The starting design is an antibody Fv directed at the FAD assembly factor SdhE from Spongiibacteraceae. These structures and binding outcomes are all computer predictions, not measurements.

Target: MYTENEIKRIYWGCRRGMLELDLVMVPFFEQRFRQLAERDQQRFVRLLECEDTQLFQWFLGKEQPEDADLAAIVEAINAFSKGTAP

Starting design: VH: QVQLVQSGAEVKKPGASVKVSCKASGYDFEDHLLNWVRQATGQGLEWMGGMNPFDGETGYAQKFQGRVTMTTNTAISTAYMELSSLRSEDTAVYYCVRPVDPYRSFGGQNNTEPWGQGTLVTVSS VL: QSVLTQPPSASGTPGQRVTISCSGSSSYIVLSFVSWYQQLPGTAPKLLIYSANKRESGVPDRFSGSKSGTSASLAIGGLQSEDEADYYCAALVNSRVGVAVFGGGTRLTVL

Folding the sequences together gives this model.
């Protein structure tokens, strides 16, 4: 379980400074993170350690993570983004 | 009421430093970014830098790299901007601002953009 | 030299609709949140529009914003004498610390 201070740290970790990443990561965090199973929350926190250029390629669907845990959370994020796109 | 209240006007000589304070009230200081913007008389707005009070991360405009330092004292909800090696062209009004959060679509105190009243810094011999 | 280009001046008569443009690269206009500010003489800037087309609380609906391609626009309908001010566009290019880039400003005169 994450404390409120840890939740704030994770939120700020979603703010990458690249609009394309922020528009993917921030809405997913705001709407889904607290409702994720603990394993998926840990996967999301691991994802925050990845480089912006790598994240961008994964969210575009041009590449996929080799790590199974990262692949699972990237899939969930991409599914969320497709489900909330106008 | 969300407010940003800045320290008073300053007169400095070339080569000195100035430290402007910005006291925040009416919101959770660590939940929002804080920026500094200046404006010389009759000139446009110039972004100087910003910071995240939660973790102390800063980013400065390239023009000010090496001369500006932005800090906070979170215990008293106060931000500081220090500009060193002052020159006459640094004469300006300095504003602190809490930028609106573009990722939030609701209104109210949490998604507004208060500006401080401004601090005139005059650099003259 | 601003990376966001605004006309240095604009003018209109009361009741008229005036549009102020802001152009730049895709990274500043298309891929960023665009904001508009009003600055009355002797006062701090006031946010009017954020995220290209959203009005801040208390801003009259005669102020509107839009963007298309690499250009953003502020429109002021039903122009009033108190609208005489400087207007700035801005782009938020980095959300981690709030990196904003300002246009050079447009001085609006109400004739």
């Amino acid at each position: 379980m994450y404390t409120e201070n840890e939740i704030k740290r994770i939120y700020w970790g979603c703010r990458r400074g690249m609009l394309e990443l922020d528009l993917v990561m921030v809405p997913f965090f705001e709407q889904r993170f607290r409702q994720l199973a603990e394993r998926d929350q840990q996967r999301f926190v691991r994802l925050l350690e990845c480089e912006d250029t790598q994240l961008f390629q994964w969210f575009l669907g041009k590449e996929q993570p080799e790590d199974a845990d990262l692949a699972a959370i990237v899939e969930a994020i991409n599914a969320f983004s497709k489900g909330t796109a106008p | 009421q969300v407010q940003l209240v800045q320290s008073g006007a300053e007169v400095k000589k070339p080569g000195a430093s100035v430290k402007v304070s910005c006291k925040a009230s009416g919101y959770d200081f660590e939940d929002h970014l804080l920026n500094w913007v200046r404006q010389a008389t009759g000139q446009g707005l110039e972004w100087m830098g910003g910071m995240n009070p939660f973790d102390g991360e800063t980013g400065y405009a390239q023009k000010f790299q090496g001369r500006v330092t932005m800090t906070t004292n979170t215990a008293i909800s106060t931000a500081y901007m220090e500009l060193s090696s002052l020159r006459s062209e640094d004469t300006a009004v300095y504003y602190c601002v809490r930028p609106v959060d573009p990722y939030r679509s609701f209104g109210g105190q949490n998604n507004t953009e208060p500006w401080g009243q401004g601090t005139l810094v005059t650099v003259s011999s | 030299q601003s990376v966001l280009t605004q006309p240095p001046s604009a003018s209109g008569t009361p009741g008229q609709r005036v549009t102020i443009s802001c152009s730049g690269s895709s990274s500043y206009i298309v891929l960023s949140f665009v904001s508009w500010y009003q600055q009355l003489p002797g006062t701090a800037p006031k946010l009017l529009i954020y995220s290209a087309n959203k009005r801040e609380s208390g801003v009259p609906d005669r102020f509107s914003g839009s963007k298309s391609g690499t250009s953003a626009s502020l429109a002021i309908g039903g122009l009033q004498s108190e609208d005489e001010a400087d207007y700035y566009c801005a782009a938020l290019v980095n959300s981690r610390v709030g990196v904003a880039v300002f246009g050079g400003g447009t001085r609006l005169t109400v004739l």

Numbering is sequential along each chain; binder residues are labelled VH or VL, and all others belong to the target. VH Asp28 and Asp31 form salt bridges with Lys8, while VH Leu33, Asn52 and Phe54 gather around Trp12 on the same helix. In CDR-H3, VH Asp101 engages Tyr11 and Arg15, and VH Tyr103 lies against Arg15, Asp22, Leu23 and Val26. VL Ser95 and Arg96 meet the loop carrying Arg15 and Arg16, and VL Phe33 touches Leu19.

The VH E30T/Y103F change is predicted to help binding. In CDR-H1, VH Glu30 only grazes Trp12, whereas threonine hydrogen-bonds to Lys8. VH Phe103 keeps the tyrosine's packing without its hydrogen bond to Asp22, suggesting that the ring matters more than the hydroxyl. The contribution of each change is unresolved, and this variant becomes the parent.

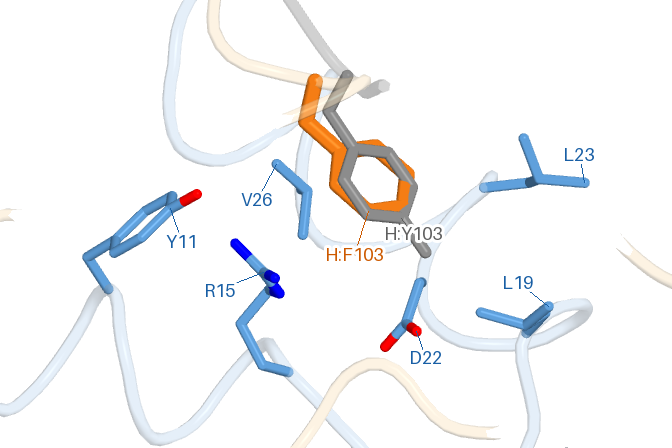
VH Y103F near Arg15, Asp22, Leu23 and Val26, with the old side chain gray, the new one orange and target residues blue. These views use one predicted model apiece and draw its polar contacts as dashes; the text goes by what most predictions agree on, which may be fewer bonds.

Calculations indicate that VH F106T with VL S32F/S95D/R96Q strongly disfavors complex formation. No reliable placement emerges, so the new contacts are unknown. In the parent, VL Ser95 hydrogen-bonds to Arg15 and Asp22; an aspartate there might repel Asp22, though any of the changes could be responsible.

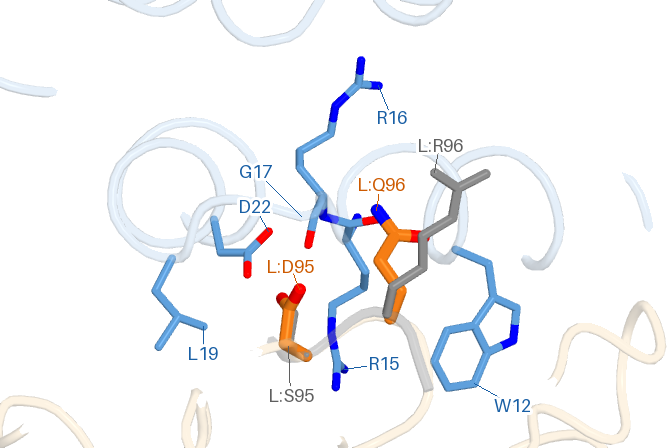
VL S95D/R96Q, overlaid on the parent's pose, near Arg15, Arg16 and Asp22.

The parent is changed by VH D101V/F106Y and VL S32T/L92Y, with no net effect expected on binding. Valine gives up the bonds of VH Asp101 to Tyr11 and Arg15. VH Tyr106, replacing a marginal phenylalanine, hydrogen-bonds to Glu4 and Arg34 and rests against Ile7, Lys8 and Tyr11. Gains and losses may cancel, and the parent is kept.

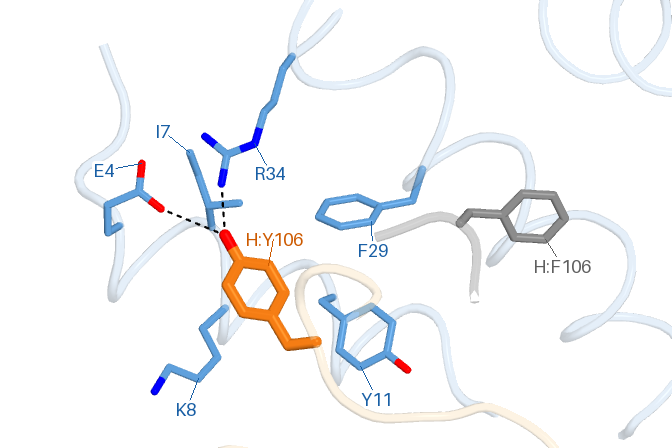
VH F106Y near Glu4, Ile7, Lys8, Tyr11 and Arg34, with the parent overlaid on the new pose.

Combining VH T30E/F103G with VL E56P hurts predicted binding severely. VH residue 30 loses its hydrogen bond to Lys8, and glycine at VH 103 vacates the surface the ring covered, probably a costly loss of packing. VL residue 56 is away from the target in both forms.

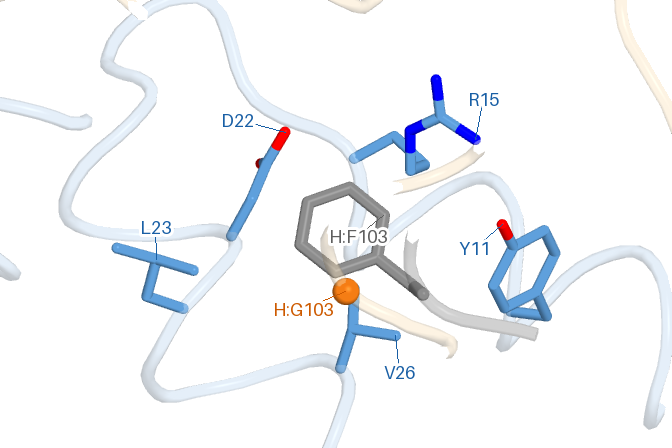
VH F103G near Arg15, Asp22, Leu23 and Val26.

In the calculations, VH D28E/T30V/D31S/F106I disfavors complex formation. VH Glu28 preserves its salt bridge to Lys8, but VH Ser31 cannot form one, and VH Val30 trades the hydrogen bond to Lys8 for a backbone bond to Trp12. Reduced polar pairing with the lysine is a plausible cause.

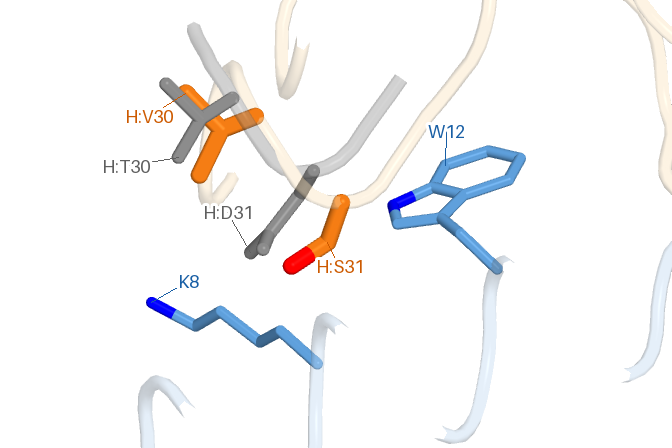
VH T30V/D31S near Lys8 and Trp12.

The next variant carries VH D31S/L33F/R104S/G107A, and the predicted result is impaired binding. The salt bridge from VH Asp31 to Lys8 disappears, and serine at VH 104 is too short to retain the arginine's hydrogen bond and packing with Tyr11. The larger VH Phe33 reaches Arg15 as well as Trp12, apparently without compensating.

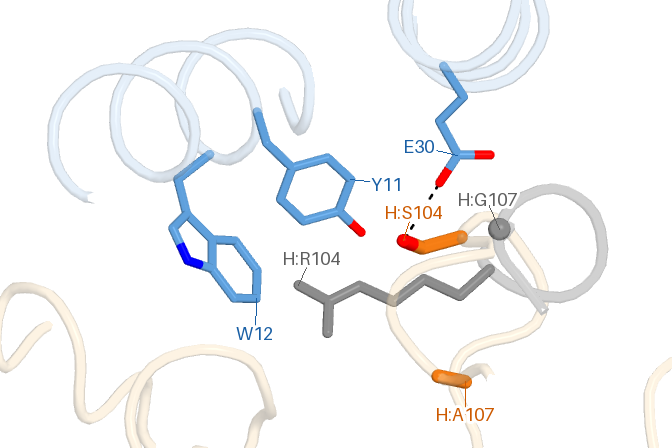
VH R104S/G107A near Tyr11, Trp12 and Glu30.

VH D31P/D101E with VL L31S/R96N is predicted to hurt binding greatly. VH Pro31 contacts Tyr11 instead of pairing with Lys8, while VH Glu101 keeps the Arg15 salt bridge but not the Tyr11 hydrogen bond. VL Asn96 bonds to the Gly17 backbone in place of the arginine's packing against Arg16. Proline may also strain CDR-H1, but no single cause is isolated.

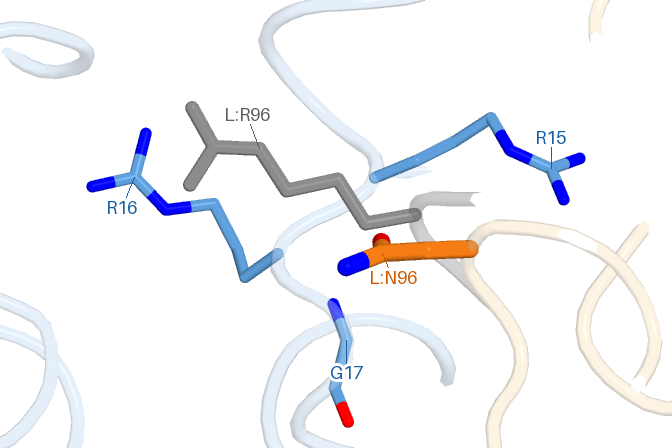
VL R96N near Arg15, Arg16 and Gly17.

Modelling indicates that VH L33I/D101I/R104S is neutral toward complex formation. VH Ile33 still meets Trp12, VH Ile101 leans on Arg15 without a salt bridge, and VH Ser104 largely releases Tyr11. New contacts from VH Phe103 and Phe106 may offset the lost polar bonds. The parent is unchanged.

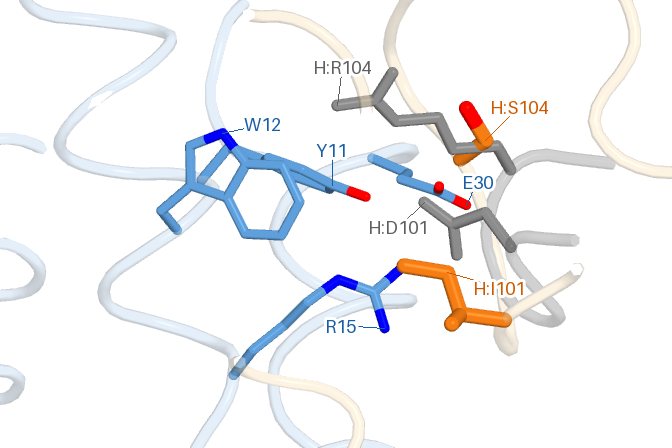
VH D101I/R104S near Tyr11, Trp12 and Arg15.

With VH D31M and VL S95N, no net effect on binding is predicted. Methionine replaces the Lys8 salt bridge with packing along Lys8 and Tyr11, which its long, flexible side chain may make a fair exchange. VL Asn95 loses the serine's bonds to Arg15 and Asp22, but VL Arg96 gains one to the Arg15 backbone. Neither change is retained.

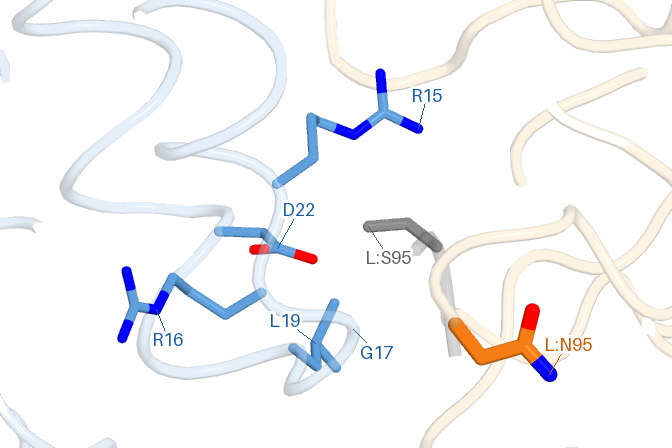
VL S95N near Arg15, Gly17 and Asp22.

VH G108P with VL F33L/V99I helps predicted binding. VL Leu33 gives up the phenylalanine's contact with Leu23 and only brushes Leu19, while the other two positions stay off the target. VL Leu31 gains packing against Glu20, as does VL Ser95 against Arg15. The contacts do not clearly explain the gain; proline may stiffen CDR-H3. This variant becomes the parent.

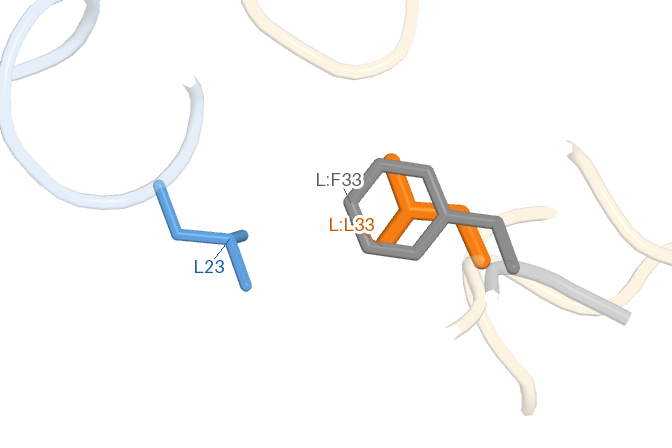
VL F33L near Leu23.

Calculations indicate that VH V100L with VL S95L disfavors complex formation. VH residue 100 makes no lasting contact in either form. VL Leu95 keeps the backbone bond to Arg15 and lies against Arg15, Leu19 and Asp22, but lacks the serine's side-chain hydrogen bonds. VL Leu31 and Asn94 also lose contact with Glu20 and Gly17, so the cost may be spread across the site.

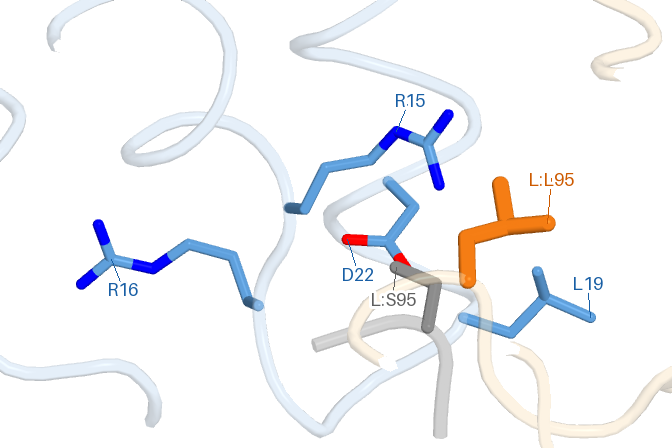
VL S95L near Arg15, Leu19 and Asp22.

The parent is changed by VH D31I and VL S95F, and impaired binding is predicted to follow. Isoleucine touches Lys8 without balancing its charge. VL Phe95 extends to Gly17 and Leu19 but forfeits the hydroxyl's bonds to Arg15 and Asp22. Added hydrophobic contact seems insufficient to repay these losses.

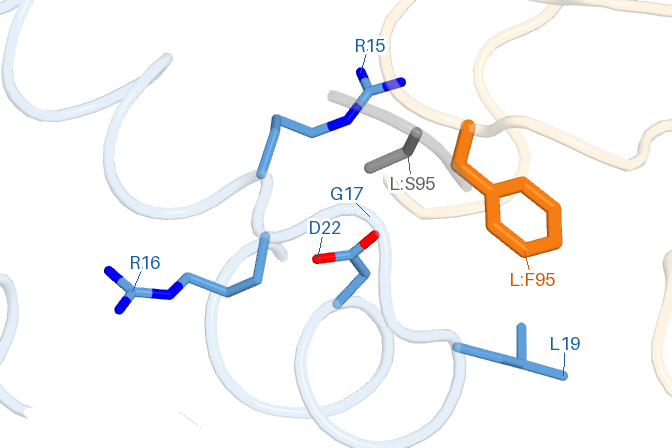
VL S95F near Arg15, Gly17, Leu19 and Asp22.

VH T30E/F103G/P108G with VL L31G is expected to hurt binding. VH Glu30 forms a salt bridge with Lys8, but VH Asp31 loses its own. The glycines remove the VH Phe103 ring from Arg15, Asp22 and Val26 and the VL Leu31 side chain from Glu20, and may leave the loops more mobile.

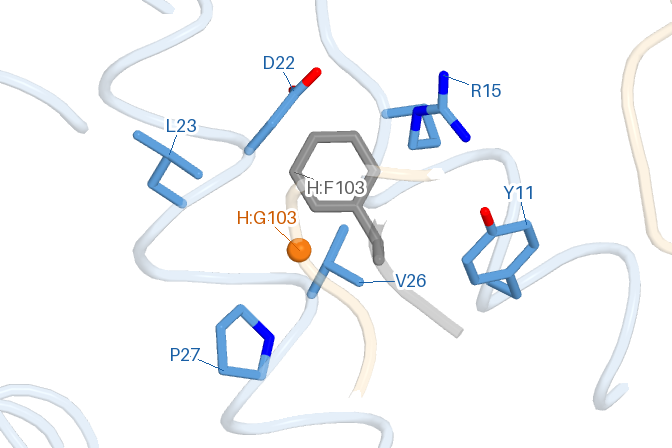
VH F103G near Arg15, Asp22, Val26 and Pro27.

In the model, VH F103H with VL S32T/L92F/N94Q strongly disfavors complex formation. The smaller, more polar VH His103 retains packing only with Val26. In CDR-L3, VL Phe92 loses the leucine's contact with Leu19, and VL Gln94 leaves Gly17. Packing thus thins in both chains, which probably accounts for the decline.

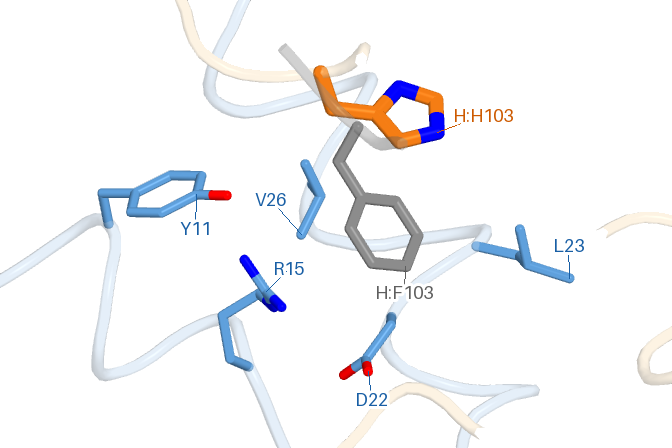
VH F103H near Arg15, Asp22 and Val26.

The parent is changed by VH F106S and VL Y28L/S95L/R96K, and the predicted result is enhanced binding. VL Lys96 settles against Arg15 and Arg16, which the arginine only skimmed, and VH Phe103 regains Leu23. VL Leu95 keeps just the backbone bond to Arg15, while VH 106 and VL 28 remain off the target. Because S95L also appears in a poorer variant, the benefit may come from its companions or their combination. All these changes are kept.

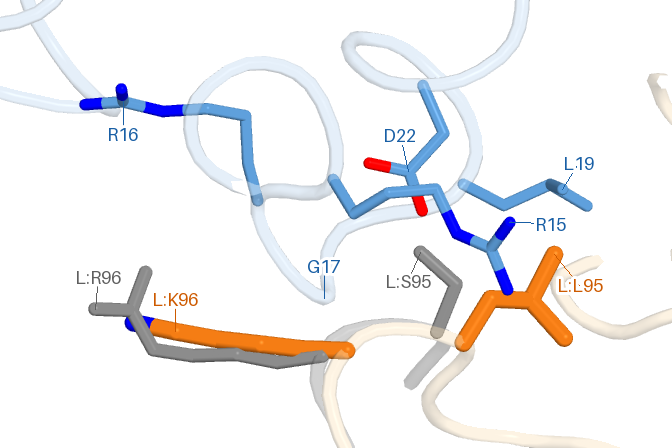
VL S95L/R96K near Arg15, Arg16 and Gly17.

This last variant is the best overall, with a confidently modelled interface and predicted binding far better than at the start. It carries VH E30T/Y103F/F106S/G108P and VL Y28L/F33L/S95L/R96K/V99I.

Final design: VH: QVQLVQSGAEVKKPGASVKVSCKASGYDFTDHLLNWVRQATGQGLEWMGGMNPFDGETGYAQKFQGRVTMTTNTAISTAYMELSSLRSEDTAVYYCVRPVDPFRSSGPQNNTEPWGQGTLVTVSS VL: QSVLTQPPSASGTPGQRVTISCSGSSSLIVLSLVSWYQQLPGTAPKLLIYSANKRESGVPDRFSGSKSGTSASLAIGGLQSEDEADYYCAALVNLKVGIAVFGGGTRLTVL

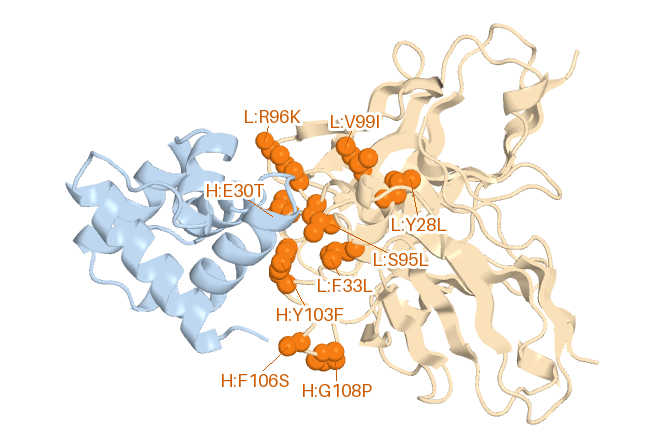
The final complex, with the target pale blue, the binder pale orange and side chains that differ from the start as orange spheres.

The predictions favor a binder that surrounds Lys8 with acidic and hydrogen-bonding groups, here VH Asp28, Thr30 and Asp31, and covers Trp12 with VH Leu33, Asn52 and Phe54, the last two never varied. They favor a hydrophobic aromatic ring at VH 103, spanning Arg15, Asp22, Leu23 and Val26. At the target's loop they favor a backbone hydrogen bond from VL 95 to Arg15 and a long side chain, such as lysine, at VL 96. VH Asp101 pairs with Arg15 and VH Arg104 with Glu30 in the final design, although both can be replaced without net predicted loss in a suitable background.

Changes to avoid are glycine or histidine at VH 103; serine, proline or isoleucine at VH 31; aspartate or phenylalanine at VL 95; and glutamine or asparagine at VL 96. Each appears only in variants with poorer predicted binding, but always alongside other changes, so these cautions remain inferences.